A minibinder for the regulatory protein PhoP

The target was the alkaline phosphatase synthesis transcriptional regulatory protein PhoP from Chloroflexota.

Target sequence: MDKARILVVDDEPQMVGIIAFALETEEFEIVTAYDGQQALDKVALNLPDLIVLDLMLPKIDGFEVCRRVRESTMIPVILLTAKKEDEDVIQGLELGADDYMTKPFKPRELVLRVKAILRRSGVGKTQTIIQVGDLQLDNLRYQATLAGSPLDLTVHEFRLLACLAANAGRVLSWQALLKHVWDVESWEGGKEMVKTAVYRLRQKIEPDPDAPRNILTVRGVGYTMPAL

Starting binder: PSREEMKRSAKLDLADAAMSLKYYGNLPRYLRTAAAFKAAGFTLTPREDRLIRRLFKVLIDHNPDAAPALRKSRDEFFS

This is the structural model for those sequences.
């Protein structure tokens, strides 16, 4: 089984050292970058499974790195920030970051969060290709096909489809889908947000969206993808 | 717990202490954690060795009054 590859990005070599030291307690392959341009180069060259990304980077800052990564990949991103202000956190989450940690943090906690994110996404297993019937999802390339035909999915649509497919045969609550796809706890309007995303996804993958076969509603609970 | 699990935990204790040293200057916690790591019979990889030496160097450079004691602690840790 291939080791998960973690890209650690921080302009302070001492911080990179502490983070890498902690992550090496697991069987991870660690790649390092010390500015935003190096980070983007390493994403393209090494195709990491997760990025630990400092927001305050020289040349290209961490927000811009996150934005560019999200334009072409679904690689999970954990943001590191010195700031406790909601604006930086909100901006990072709007760009699609999976989590954030305020400096200083416990390296042990970072390791646990990295493990949890990788486990949730299925990274580090041969199942980077998810196959359910005619549906194929490539988590490395962020591509989906249905019966060989490419699907044009947004990042959230891909995450939603991947979550259902990885759990084929199981019912996922709308609260679990909201948390996994948008990283938001249950809130007023969250159920409707999931419903809208499922509707849009059905328009793209169901032969007849009014009689779905791939994404089924389980009334009062959530949604399921049949196992084949 | 297995010896490998104990080593992993001890390394994480040392990483947590290193972060605390960097941000709060908590040298006593770091030294206790490093001593416990060595007392448990664990050895550092070359990368880990370099990290700890660099942490000592930063501390020594920024604390001239404590530098002689810090150099002594460093030398004892690596003896």
């Amino acid at each position: 089984m291939d080791k998960a590859r973690i890209l650690v990005v921080d302009d302070e070599p001492q911080m990179v050292g502490i983070i890498a030291f902690a992550l090496e307690t697991e069987e991870f392959e660690i790649v390092t970058a010390y500015d935003g341009q190096q980070a983007l180069d390493k994403v393209a060259l090494n195709l990491p499974d997760l990025i630990v990304l400092d927001l305050m980077l020289p040349k290209i800052d961490g927000f811009e790195v996150c934005r560019r990564v999200r334009e072409s990949t679904m690689i999970p991103v954990i943001l590191l920030t010195a700031k406790k202000e909601d604006e930086d956190v909100i901006q990072g989450l709007e760009l699609g970051a999976d989590d954030y940690m305020t400096k200083p943090f416990k390296p042990r906690e970072l390791v646990l969060r990295v493990k949890a994110i990788l486990r949730r996404s299925g990274v580090g297993k041969t199942q980077t290709i998810i196959q359910v019937g005619d549906l194929q999802l490539d988590n490395l390339r962020y591509q989906a096909t249905l019966a060989g035909s490419p699907l044009d999915l947004t990042v959230h649509e891909f995450r939603l489809l991947a979550c259902l497919a990885a759990n084929a045969g199981r019912v996922l609550s709308w609260q679990a889908l909201l948390k996994h796809v948008w990283d938001v706890e249950s809130w007023e309007g969250g159920k409707e947000m999931v419903k809208t995303a499922v509707y849009r996804l059905r328009q793209k993958i169901e032969p007849d969206p009014d009689a779905p076969r791939n994404i089924l509603t389980v009334r009062g609970v959530g949604y399921t993808m049949p196992a084949l | 717990p297995s010896r490998e699990e104990m080593k992993r935990s001890a390394k994480l204790d040392l990483a947590d202490a290193a972060m605390s040293l960097k941000y709060y200057g908590n040298l006593p916690r770091y030294l206790r954690t490093a001593a416990a790591f060595k007392a448990a019979g664990f050895t550092l990889t070359p990368r880990e060795d370099r990290l700890i030496r660099r942490l000592f160097k930063v501390l020594i450079d920024h604390n001239p009054d404590a530098a002689p004691a810090l150099r002594k602690s460093r030398d004892e840790f690596f003896s």

Every structure and binding outcome here was computed, and none was measured.

The first trial, L14Y/D16N/Y23N/R54Q, was predicted to bind far worse than the starting design. No reliable pose emerged. D16N removed the charge that had paired with the target's R108, and Y23N removed a ring lying against its M15, K103 and P104. Either loss could have mattered.

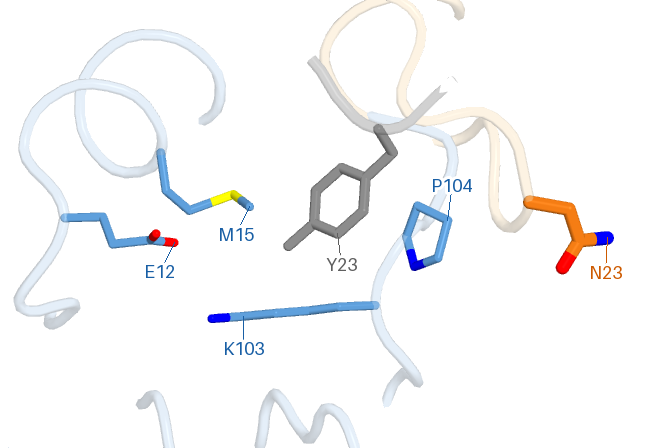
Y23N overlaid on the earlier pose near target M15, K103 and P104, with the old side chain gray, the new one orange and target residues blue. The close-ups each come from a single predicted structure, whose polar contacts are dashed; the text goes by what most predictions agree on, which may be fewer bonds.

With S9D/D13N/L14F/A18K included, the binder was expected to fall far short of the current lead, still the starting design. Its placement was uncertain. D13N gave up a salt bridge to the target's R108, while A18K put a long, charged side chain where a methyl group had met the target's I18, plausibly crowding it.

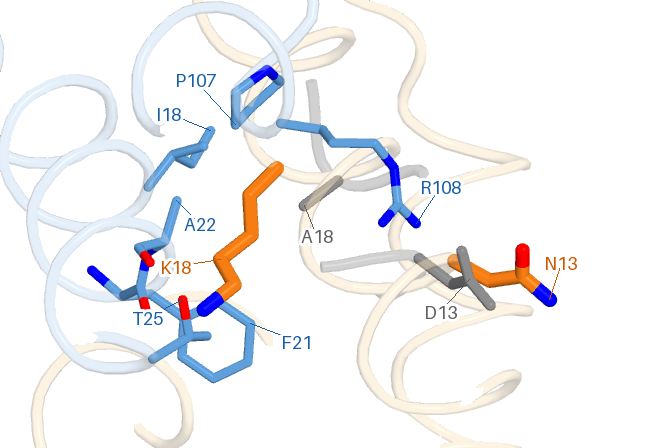
D13N and A18K overlaid on the earlier pose near target I18 and R108.

K11M/Y23M/R47N/S73A was computed to be strongly unfavorable. Y23M exchanged the ring beside the target's P104 for a flexible chain, and R47N removed the charge paired with its E24. Without a dependable pose, the cause remained open.

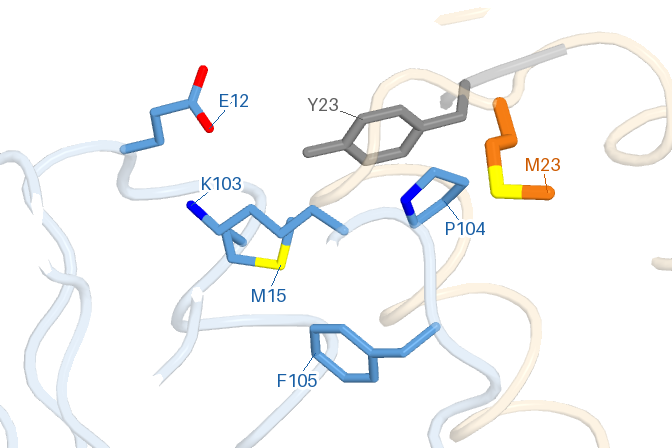
Y23M overlaid on the earlier pose near target M15, K103 and P104.

As a variant of the current lead, R8Q/L14K was a weaker predicted binder. It too could not be placed reliably. R8 had hydrogen-bonded to the backbone of the target's T25, and L14 had rested on its F21, a nonpolar contact that a charged lysine might serve less well.

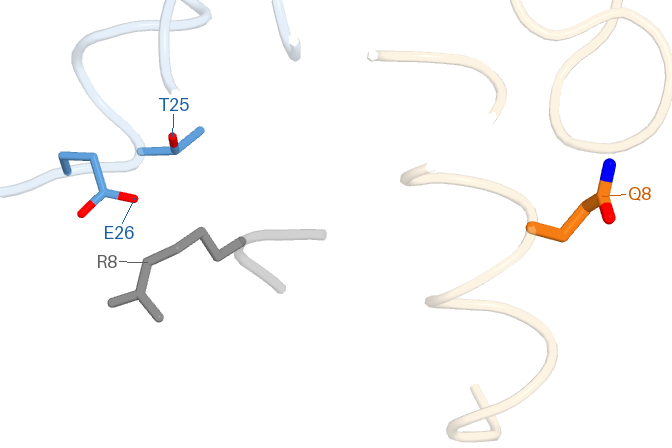
R8Q overlaid on the earlier pose near target T25 and E26.

For Y23F/L55T, the prediction was much better binding, and this design became the current lead. In the binder's first helix, F23 kept tyrosine's contacts with the target's M15, K103 and P104. In the third helix, T55 only grazed the target's Q14, which leucine had packed against. Shedding a hydroxyl may have made the ring easier to bury, but the contacts alone did not explain the gain.

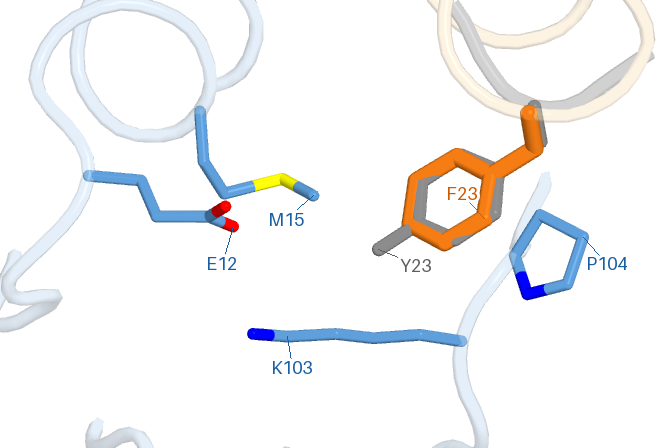
Y23F beside target M15, K103 and P104.

Carrying R8S/K11M/R47K/E48L, the binder was expected to outbind the current lead, and all four mutations were kept. E48L removed a negative charge close to the target's E24, probably easing repulsion. K47 preserved the salt bridge to that glutamate, although it lay near the target's positive K3. M11 offered an uncharged side chain to the same target residues as before, F21 and T25. S8 surrendered arginine's bonds to the target's T25 and E26, while the binder's V58 and L59 gained contact with target Q14. No single mutation could be credited.

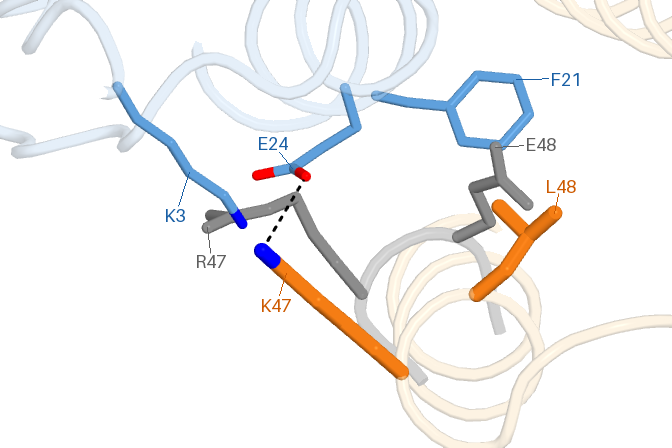
R47K and E48L near target K3, F21 and E24, with the old binder overlaid on the new pose.

S8R/M11R/K22A/H62N had a strongly unfavorable predicted effect. R8 regained its hydrogen bond to the target's T25, and R11 still reached its F21 and T25. However, A22 lost the salt bridge to the target's E12 and most of lysine's packing, and N62 no longer touched its P13 and Q14. These losses, or the charge returned to position 11, may have outweighed the recovered bond.

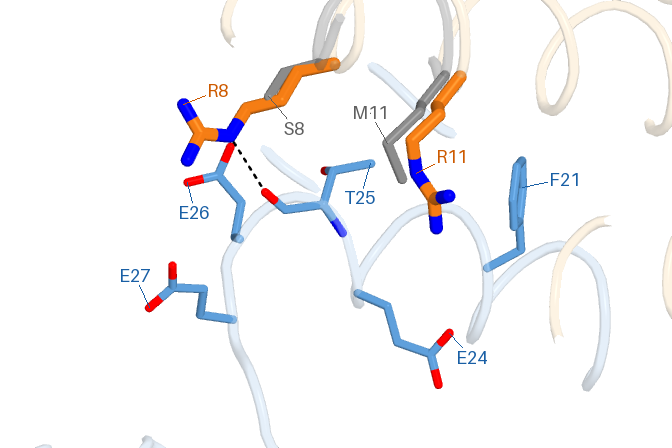
M11R and S8R near target F21, T25 and E26.

The M6E/K47R variant was modelled as a much weaker binder than the current lead. Position 6 made no lasting contact with the target before or after. R47 touched the target's E24 without forming a salt bridge, and the binder shifted, losing contacts with target I18, F21 and Q14. Arginine had formed that bridge in the starting design, so its fit apparently depended on its surroundings.

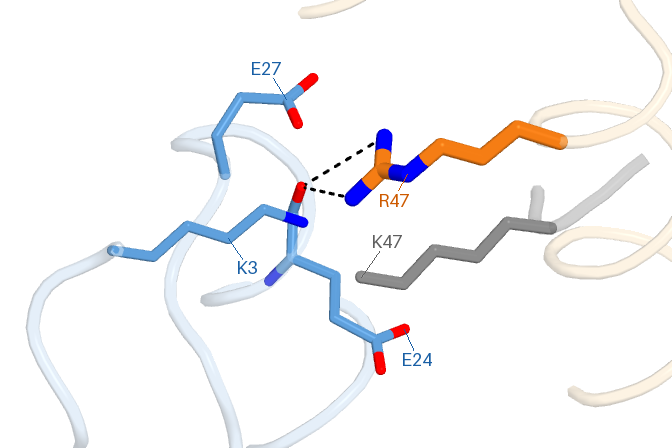
K47R near target K3, E24 and E27.

The prediction for F23Y/T55L, which restored two starting residues, was far worse binding. Y23 kept the target's M15 and P104 but lost K103, while L55 packed against its F21. This confirmed the computed preference for F23 and T55 as a pair, without separating their contributions.

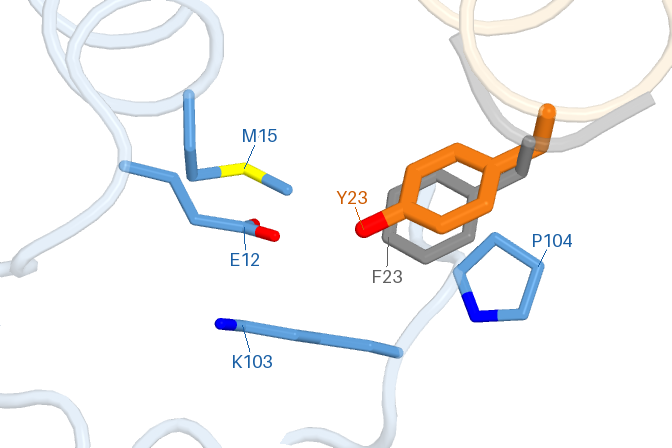
F23Y beside target M15, K103 and P104.

With S8V/M11P/D13N/K22R present, the binder was expected to trail the current lead badly. No trustworthy pose was found. Proline lacks the backbone NH needed for helical hydrogen bonding, so P11 may have distorted the first helix. D13N also removed a charge partner of the target's R108, whereas R22 retained the charge that had suited its E12.

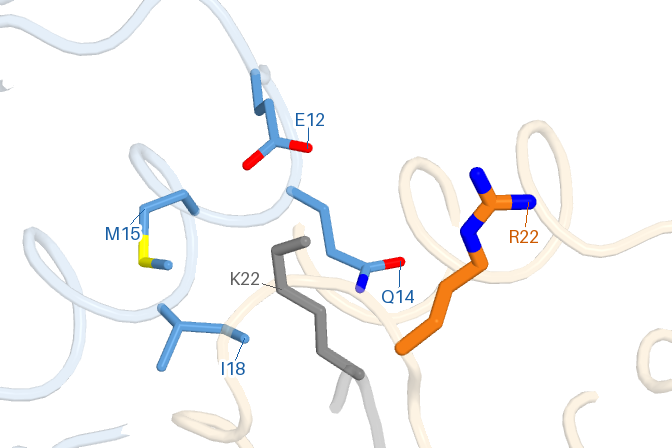
K22R overlaid on the earlier pose near target E12, Q14, M15 and I18.

S9A/L14M was computed to be highly unfavorable. The binder's position became uncertain despite the mild substitutions. S9 had only brushed the target's R108, whereas L14 had packed on its F21. Leucine's branched shape may therefore have mattered, although position 14 was never changed alone.

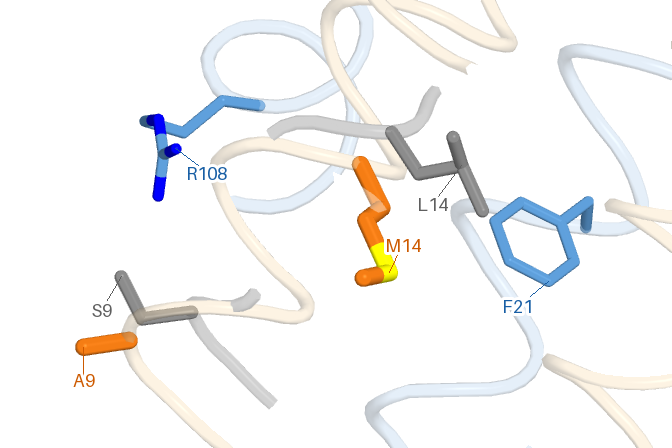
L14M and S9A overlaid on the earlier pose near target F21 and R108.

As a variant of the current lead, S8R/K22A was about equally effective in predicted binding, and it was not adopted. A22 kept contact with the target's Q14 but lost E12, M15 and I18, while R8 packed on its T25 and formed a salt bridge with E26. Either the gain offset the loss or neither mattered much. The result pointed to M11R, H62N or both as the source of the steep decline when they had accompanied this pair.

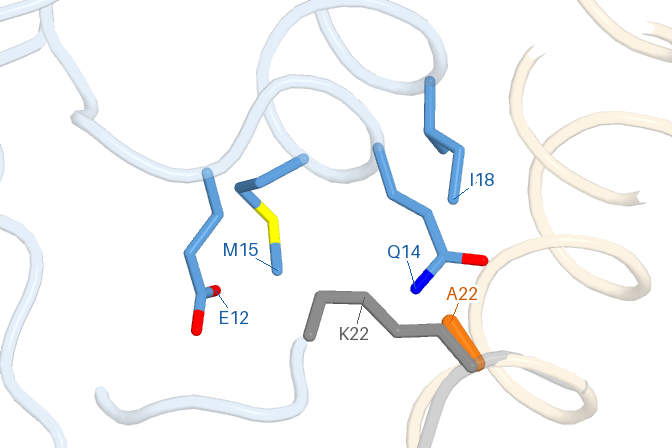
K22A near target E12, Q14, M15 and I18.

For K22A/A39K/K47Y/F77L, the call was far worse predicted binding. Y47 traded a salt bridge for packing on the target's A20, F21, E24 and I30. The pose shifted, A22 lost contact, and the binder's D16 left target R108 for K106. The broader packing apparently could not compensate, though positions 39 and 77, both off the interface, might also have affected the fold.

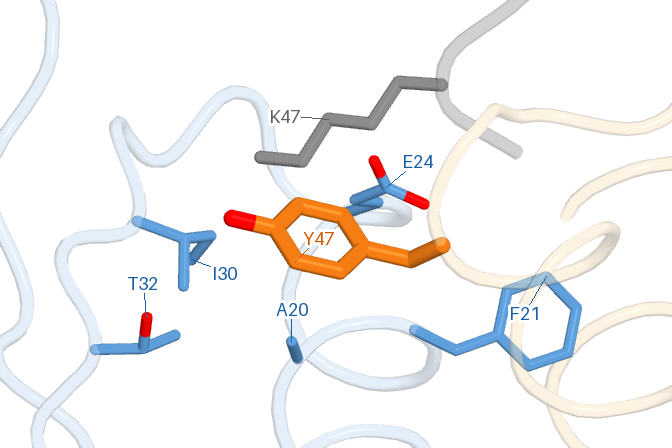
K47Y near target A20, F21, E24 and I30, with the old binder overlaid on the new pose.

A binder containing D13E/K22A/Y24N/H62N was expected to underperform the current lead. E13 kept its charge but lost the target's R108, as did the unchanged D16, and a new hydrogen bond from the binder's S9 seemed a poor substitute. N24 lost the target's P104, while A22 and N62 retained only its Q14.

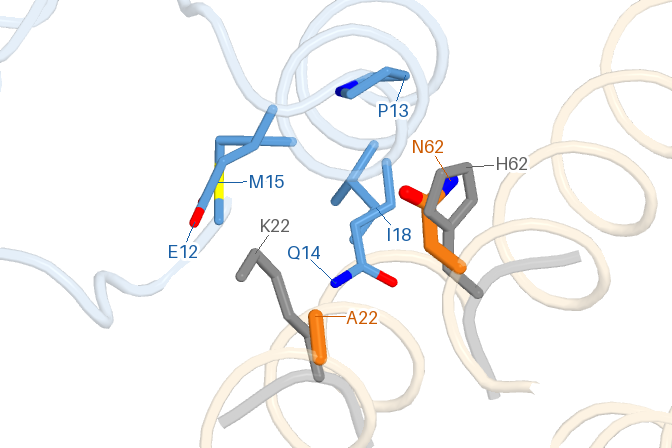
K22A and H62N near target E12, P13, Q14, M15 and I18.

The computed effect of L14Y/F23I was strongly unfavorable, and no convincing pose remained. Both new side chains could offer nonpolar surface, so shape was a likely issue. Tyrosine was bulkier than the leucine on the target's F21, and isoleucine lacked the flat ring that had met its M15, K103 and P104.

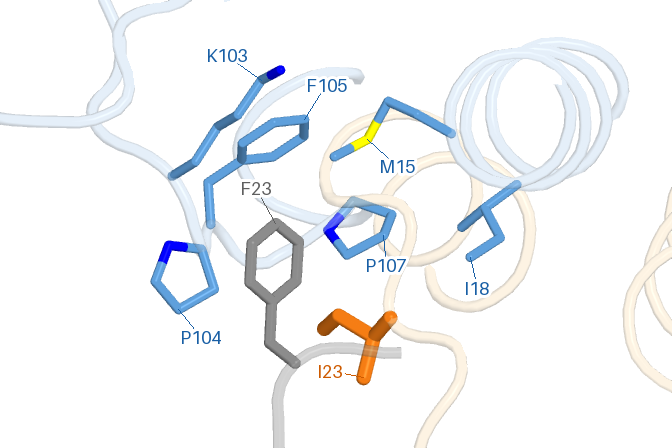
F23I overlaid on the earlier pose near target M15, K103 and P104.

The L12Q/P46K/L51R/T55L variant was a far weaker predicted binder. It could not be docked with confidence. L12 had packed against the target's A22, T25 and R108, and L51 against its F21 and E24. Polar replacements probably suited these sites poorly, even though arginine could in principle have paired with that glutamate.

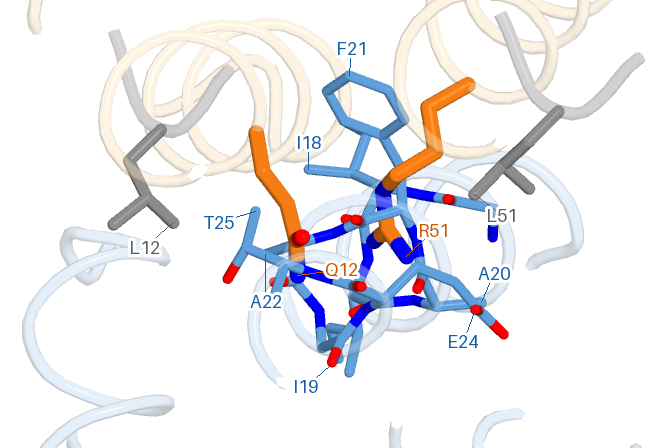
L12Q and L51R overlaid on the earlier pose near target F21, A22, E24 and T25.

D16L/I52F/V58Q/L59Y drew a prediction of far worse binding. Leucine could reproduce neither aspartate's salt bridge with the target's R108 nor its hydrogen bond to that residue's backbone. The other mutations enlarged side chains facing target F21 and Q14, but with the pose unresolved, crowding remained a conjecture.

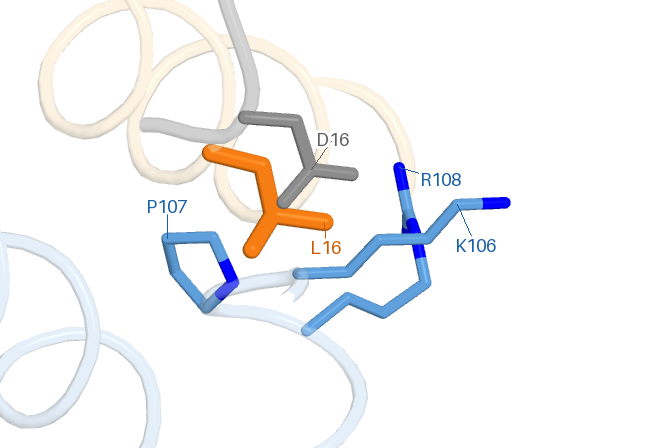
D16L overlaid on the earlier pose near target K106, P107 and R108.

The best design overall came from the sixth trial and carried R8S/K11M/Y23F/R47K/E48L/L55T. It had a confidently modelled interface and was predicted to bind far better than the starting design.

Final binder: PSREEMKSSAMLDLADAAMSLKFYGNLPRYLRTAAAFKAAGFTLTPKLDRLIRRTFKVLIDHNPDAAPALRKSRDEFFS

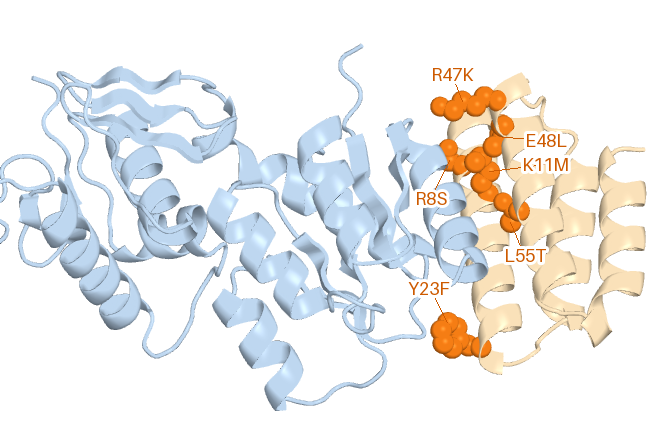
The final complex, with the target pale blue, the binder pale orange and the side chains that differ from the start as orange spheres.

The predictions favored a binder that covered the target's M15, I18, F21, A22 and P107 with nonpolar side chains: M11, L12, L14 and M19 along its first helix, small alanines at 15 and 18, and L51 and I52 from its third. They favored the binder's F23 and Y24 against target P104, with F23 accompanied by T55, and its V58, L59 and H62 around target Q14.

Around this packing, the favored charges were the binder's D13 and D16 for target R108 and its K47 for target E24, with an uncharged residue at binder position 48. The binder's K22 paired with target E12 but could be given up when R8 was restored. Since mutations always came in groups, the cautions are inferences. The predictions argued against replacing the binder's aspartates at 13 and 16, its leucine at 14 or its ring at 23, and against adding polar side chains to its nonpolar face or proline within its first helix.